# Reshaping a nanobody against PhnA

Our target is the bacterial protein PhnA: MEPRDASGHILQDGDSVTLAKDLKVKGMPKVLKRGETLKNIKVESDTSIECKIGKSTISVIAAFVKKKK

Our starting nanobody, numbered sequentially: QVQLVESGGGLVQAGGSLRLSCAASGFTFSDRLMGWYRQAPGKEREFVAAIITEDDDPYYADSVKGRFTISRDNAKNTVYLQMNSLKPEDTAVYYCAVDLDPAGINKKLNRYWGQGTQVTVSS

Folding the sequences together gives this model.
Amino acid sequence: MEPRDASGHILQDGDSVTLAKDLKVKGMPKVLKRGETLKNIKVESDTSIECKIGKSTISVIAAFVKKKK
Amino acid sequence: QVQLVESGGGLVQAGGSLRLSCAASGFTFSDRLMGWYRQAPGKEREFVAAIITEDDDPYYADSVKGRFTISRDNAKNTVYLQMNSLKPEDTAVYYCAVDLDPAGINKKLNRYWGQGTQVTVSS
Repeated sequence: MEPRDASGHILQDGDSVTLAKDLKVKGMPKVLKRGETLKNIKVESDTSIECKIGKSTISVIAAFVKKKK
Repeated sequence: QVQLVESGGGLVQAGGSLRLSCAASGFTFSDRLMGWYRQAPGKEREFVAAIITEDDDPYYADSVKGRFTISRDNAKNTVYLQMNSLKPEDTAVYYCAVDLDPAGINKKLNRYWGQGTQVTVSS
């Protein structure tokens, strides 16, 4: 199953996305801001994606991002 | 254990309204990411709406904006979905979900699902 962003666009491995809302991530000193770009995502489940932040990874609900053109 | 019990589903005519409830137990309700998803027969599960139970900042799928409202009552450990202007394409099983461990460094989401409640919108 393929996750979809808030607009219903299918997200695939390698896509770039922008955050559709601010995200507070445990273990990070700063909130990830709406509009921030996350590149080279990986599909994690039918509702979530995995993104790299520096050398670490985070999991994000797919509906909290928008696929970048 | 974590339990999410949906209620309020049913049969309704197009243009009608329904209010879904999701009663939560087995975890501390505050500061959780809770939301609604739906799945029609033969289709993928679709995001509907989400809210962080401590905040008042709901987030909606584009397909339901302006028609659906997510809310919570922290005293009752309950999340609601008010569905207005219902259309036949809203027909689906609606699932409540909670993420007990919001996104963390090198952590996967820890999501739990309810059993679902059927919403049927006739034309």

Every structure and every effect of a mutation here is a computed prediction, not a measurement.

## D99F, A103Y, N106T and L109R

We begin in the binder's CDR3. D99 grazes the target's I61, A103 and N106 hydrogen-bond to its K26 and T57, and L109 rests on its S59 and I61. The mutant's predicted engagement remains steady, so we keep the starting design. F99 and Y103 find hydrophobic contacts, while T106 and R109 lose hold. Gains and losses may cancel.

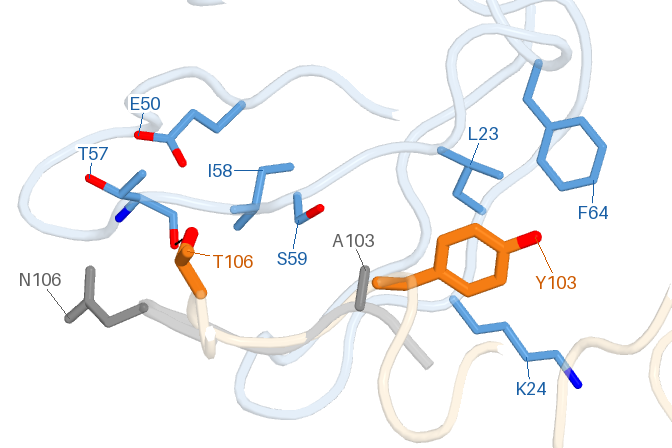
A103Y and N106T near the target's L23, T57 and F64, with old side chains gray, new ones orange and target residues blue. Dashes in these pictures mark polar contacts in a single prediction; a bond that most other predictions lack is treated as absent in the text.

## T53V, D101G, G104I and I105S

The binder's T53 and D101 have no steady partners, and G104 brushes the target. I105 pairs with the target's K26 backbone and covers its G27 and M28. With these mutations, the binder is expected to underperform the starting design. The model cannot place it reliably. Losing I105's hydrophobic bulk is one possible cause.

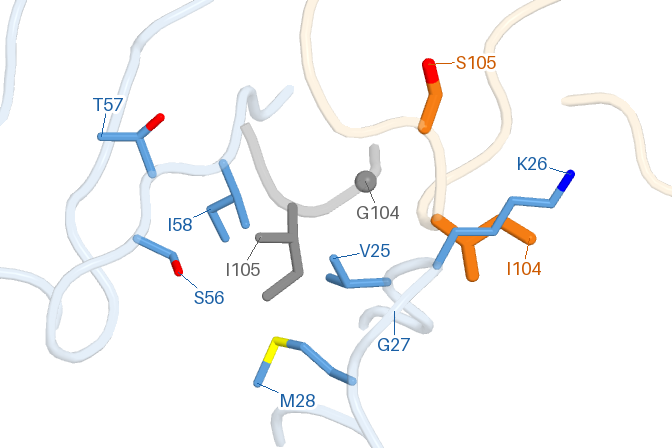
I105S and G104I overlaid on the earlier pose, near the target's K26, G27 and M28.

## G104A, I105Q, L109F and R111G

Again we change G104 and I105, now with L109 and R111, which both lean on the target's I61. Per the model, this probably lowers affinity. No dependable pose emerges, so we can only suspect the polar glutamine or the side chain lost at 111.

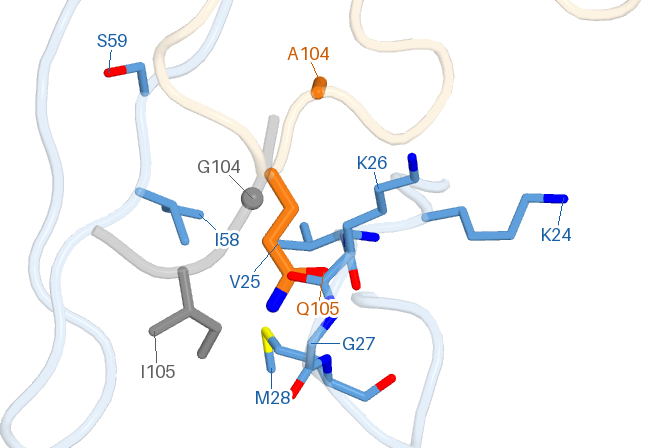
I105Q and G104A overlaid on the earlier pose, near the target's V25, K26 and M28.

## Y59F and R111F

Y59, in the binder's CDR2, lies against the target's A6, A20 and F64, while R111 meets its I61. Predicted engagement intensifies, and we carry both mutations forward. F59 keeps its partners and adds the target's K21, and F111 stays on I61. Shedding a hydroxyl and a charge plausibly suits these nonpolar surfaces, though we cannot divide the credit.

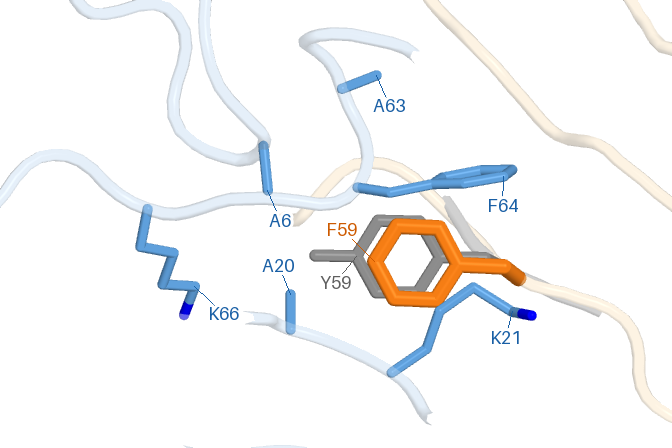
Y59F beside the target's A6, A20, K21 and F64.

## F59E, A103P, G104N and K108Y

Here we replace that F59, along with A103 and G104 by the target's K26, and K108, which touches its E44 and forms a salt bridge with its E50. This binder is expected to fall far behind the best design so far. Its placement is uncertain. Glutamate brings charge to a hydrophobic patch, and proline lacks a backbone NH for hydrogen bonding; either could hurt.

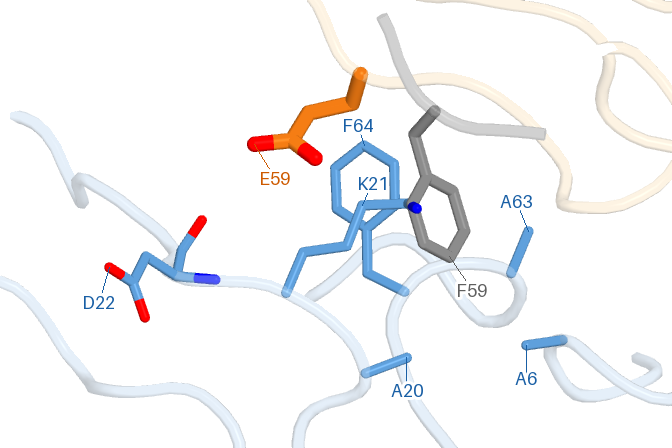
F59E near the target's A20, K21 and F64.

## K108L and L109V

The binder's K108 holds that salt bridge, and L109 spans the target's S59, V60 and I61. The model suggests these mutations lower affinity. Both replacements only skim the target. Leucine cannot pair with a charge, and valine is probably too short to reach the strand.

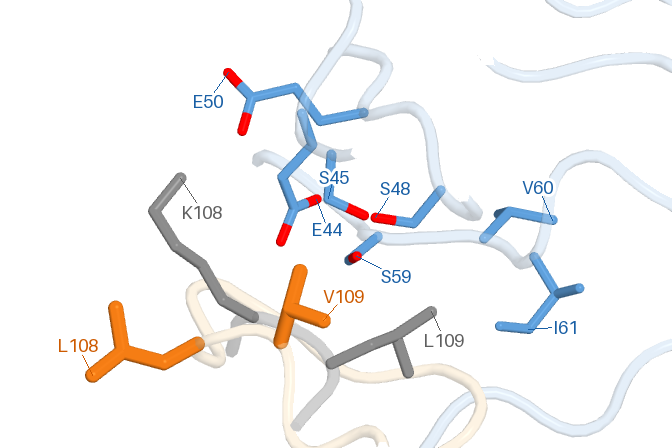
K108L and L109V near the target's E44, E50 and S59 to I61.

## T53V, D99A, L100D and G104I

The binder's T53, D99 and L100 lack steady contacts, and G104 lightly touches the target's V25, K26, T57 and I58. Engagement likely intensifies in the model, and we keep all four. I104 now leans on the target's K26 and pairs backbones with its S59, while the binder's P102 pairs with I61. A β-branched residue may favor this strand-like shape, though G104I is not tested alone. T53V and G104I also appeared in a losing mutant, so context matters.

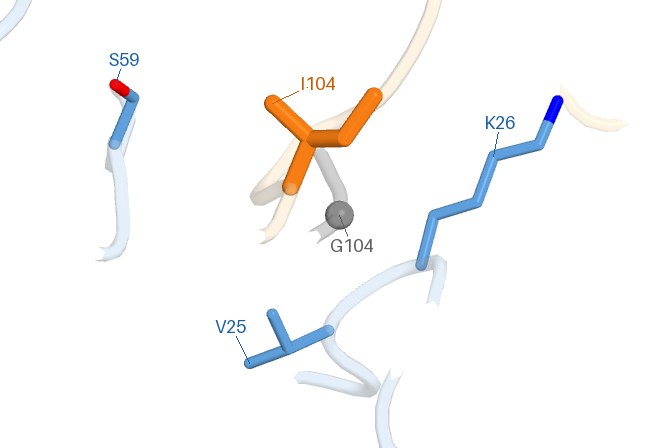
G104I beside the target's V25, K26 and S59.

## I104V

Now we trim I104, with its contacts to the target's K26 and S59, by one carbon. The binder should track the best design so far closely in predicted affinity, so isoleucine stays. Valine preserves both contacts, suggesting the extra carbon contributes little.

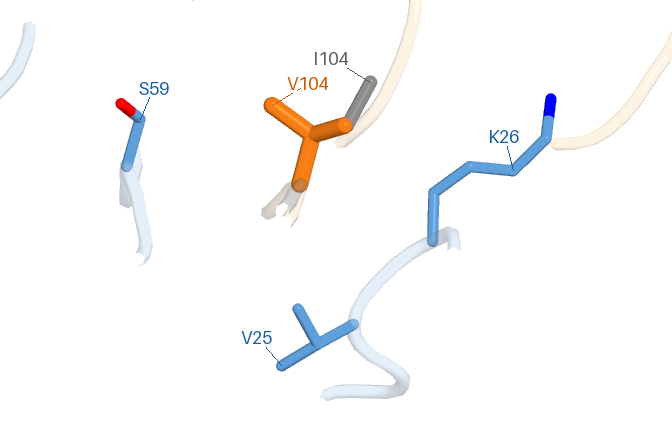
I104V beside the target's V25, K26 and S59.

## F59S, I105Y, N106K and L109T

All four binder positions are engaged: F59 around the target's F64, I105 across its G27, M28, S56 and I58, N106 at its T57, and L109 along its S59 to I61. Per the model, affinity probably drops. Serine retains only F64 and threonine only I61, while tyrosine loses I58 and lysine gives up a hydrogen bond. Thinner packing is a likely explanation.

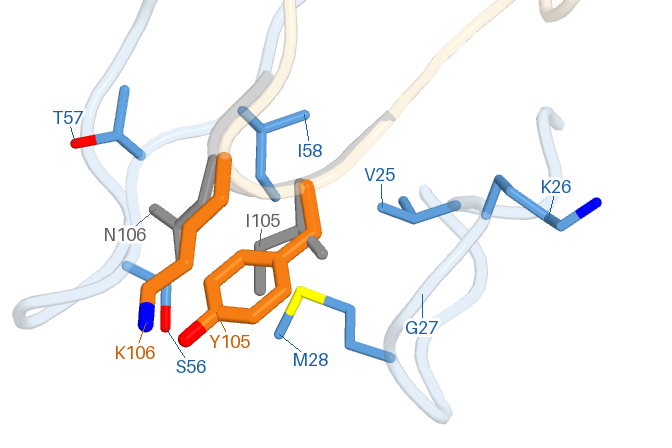
I105Y and N106K near the target's G27, M28, S56 and T57.

## P102W

The binder's P102 touches the target's F64 and pairs with its I61 backbone. The variant's predicted engagement fades. Yet tryptophan keeps both contacts, reaches the target's L23 and hydrogen-bonds to its K24. The binder's A103 does slip off the target's V60, so the bulk, or the loss of proline's rigidity, may disturb the loop.

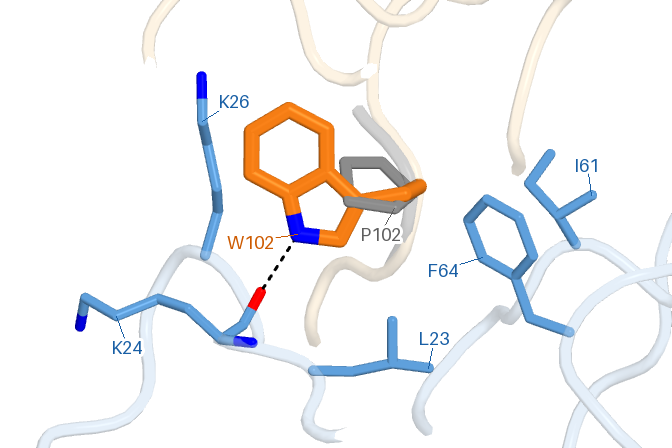
P102W among the target's L23, K24, I61 and F64.

## D55L

D55, in the binder's CDR2, has no steady contact with the target. With leucine here, the binder is predicted to outbind the best design so far, and the mutation stays. L55 finds no partner either. The binder's D101 gains a salt bridge to the target's K26, but the contacts do not really explain the improvement.

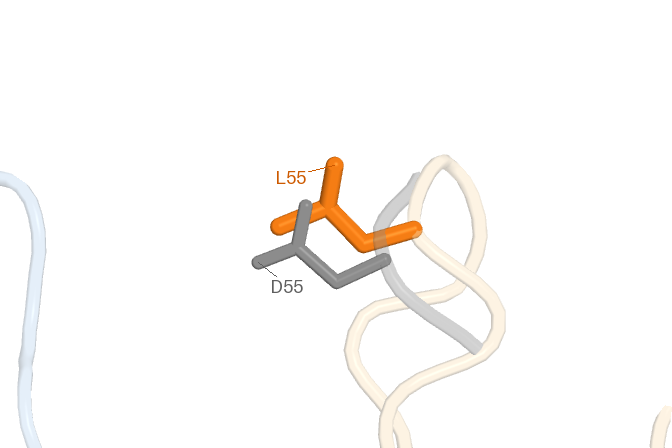
D55L, with no target residue close enough to draw.

## A50H, P102Q, N106P and L109G

The binder's A50 grazes the target's F64, while P102, N106 and L109 make backbone hydrogen bonds to its I61, T57 and E44. Modelled affinity falls sharply. No reliable arrangement appears. Moving a proline and adding a flexible glycine could plausibly undo CDR3's pairing with the target.

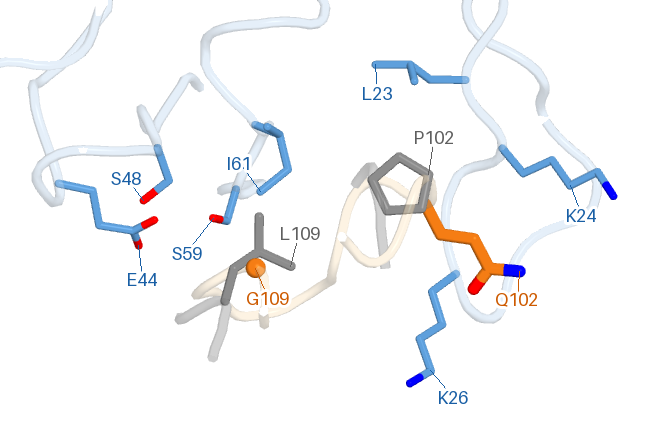
P102Q and L109G near the target's L23, E44, S59 and I61.

## A103W

The binder's small A103 nestles against the target's V25 and V60 and pairs with its K26 backbone. Predicted engagement fades dramatically. Tryptophan keeps the backbone bond but trades both valines for the target's L23 and F64. It seems too large for alanine's niche. Tyrosine was tolerated here earlier, but in a different loop sequence.

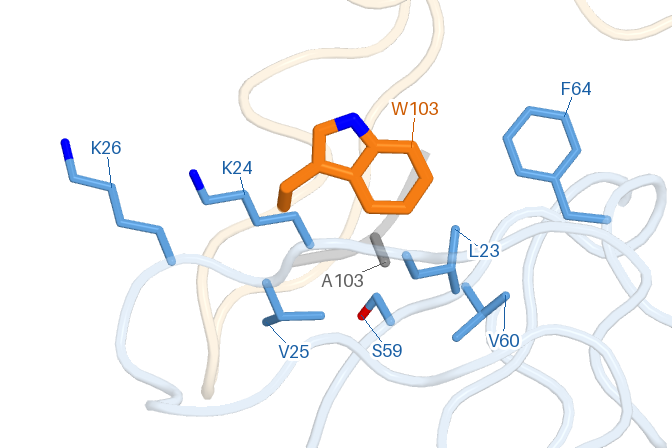
A103W among the target's L23, V25, V60 and F64.

## D101G

The binder's D101 touches the target's K26 and forms a salt bridge with it. With glycine here, the binder is expected to far outbind the best design so far, and we keep it. G101 merely brushes the target's I61, but the backbone of the binder's D31 now hydrogen-bonds to K26. Glycine may free room for that lysine or let the loop relax, outweighing the salt bridge. Its earlier appearance in a losing mutant hid this potential.

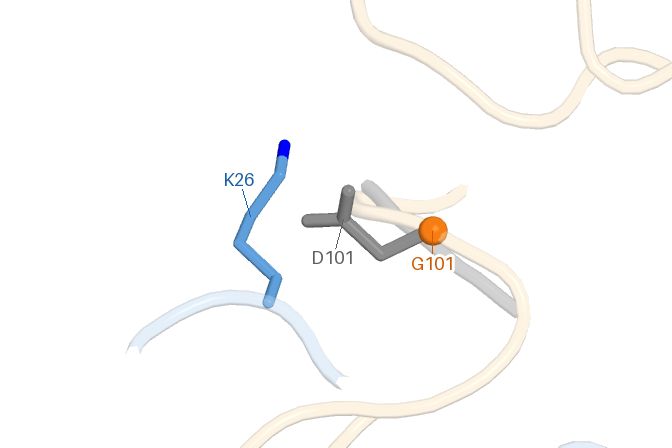
D101G beside the target's K26.

## D31E and N106Y

D31, in the binder's CDR1, makes that new bond, and N106 hydrogen-bonds to the target's T57 backbone. Per the model, these mutations probably cut affinity severely. E31 loses contact, and Y106 swaps its hydrogen bonds for packing around the target's V25, M28 and I58. The binder's D100 also releases K26. The added packing apparently cannot replace those bonds.

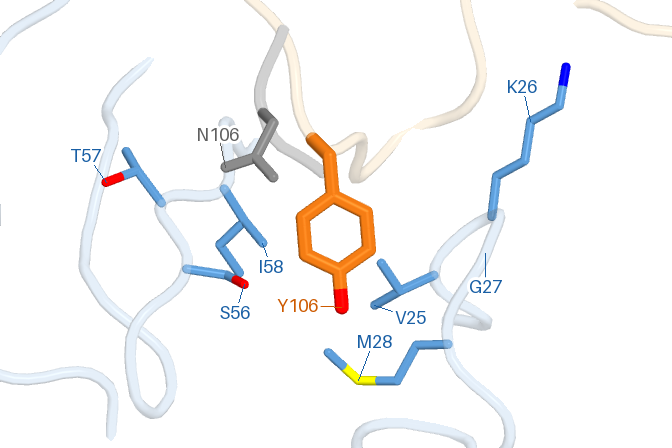
N106Y near the target's V25, M28, T57 and I58.

## D57G and P58T

In the binder's CDR2, D57 forms a salt bridge with the target's K21, which P58 lightly touches. Predicted engagement weakens greatly. Both replacements only graze K21. The missing charge pair, a looser loop, or both may be responsible.

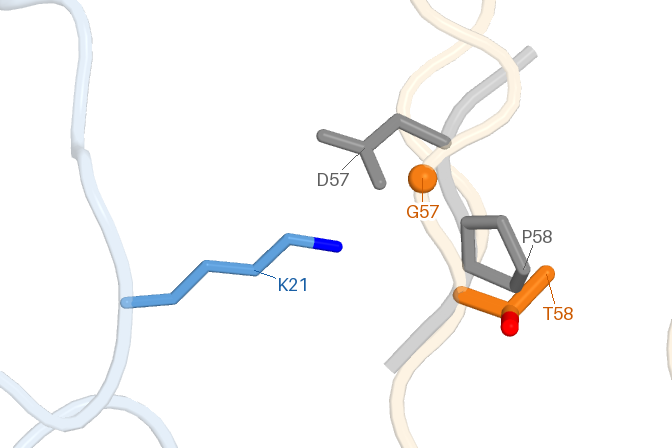
D57G and P58T beside the target's K21.

## What PhnA wants from a binder

The best design overall carries T53V, D55L, Y59F, D99A, L100D, D101G, G104I and R111F. It is predicted to bind far better than the start, with a confidently modelled interface.

Its sequence: QVQLVESGGGLVQAGGSLRLSCAASGFTFSDRLMGWYRQAPGKEREFVAAIIVELDDPFYADSVKGRFTISRDNAKNTVYLQMNSLKPEDTAVYYCAVADGPAIINKKLNFYWGQGTQVTVSS

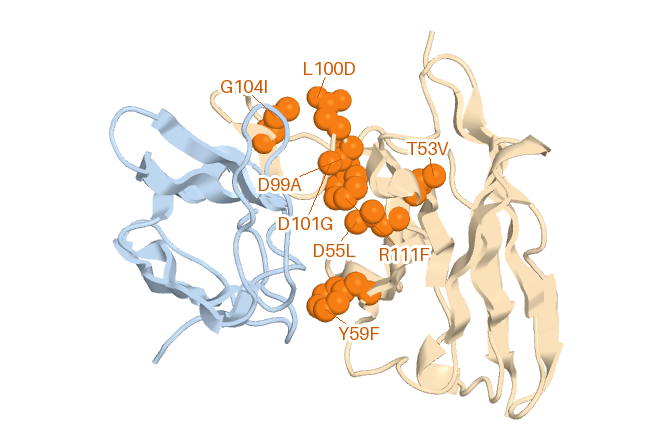
The final complex, with the target pale blue, the binder pale orange and changed side chains as orange spheres.

The predictions favor a CDR3 whose positions 102 to 107 make backbone hydrogen bonds to the target's K26 and its strand from T57 to I61. In the binder, that goes with glycine at 101, proline at 102, a small alanine at 103, isoleucine or valine at 104, isoleucine at 105 and asparagine at 106.

Around this loop, they favor hydrophobic binder residues: F59 against the target's A20 and F64, L109 along its strand, and F111 on its T47 and I61. The binder's D57 seems worth keeping opposite the target's K21, as does D31 near its K26, though many of these preferences rest on combined mutations.

They disfavor tryptophan at binder positions 102 and 103 and, less certainly, polar replacements at 59 and 105 or shorter side chains at 109. Against PhnA, a well-fitting loop appears to matter more than an extra contact, even a salt bridge.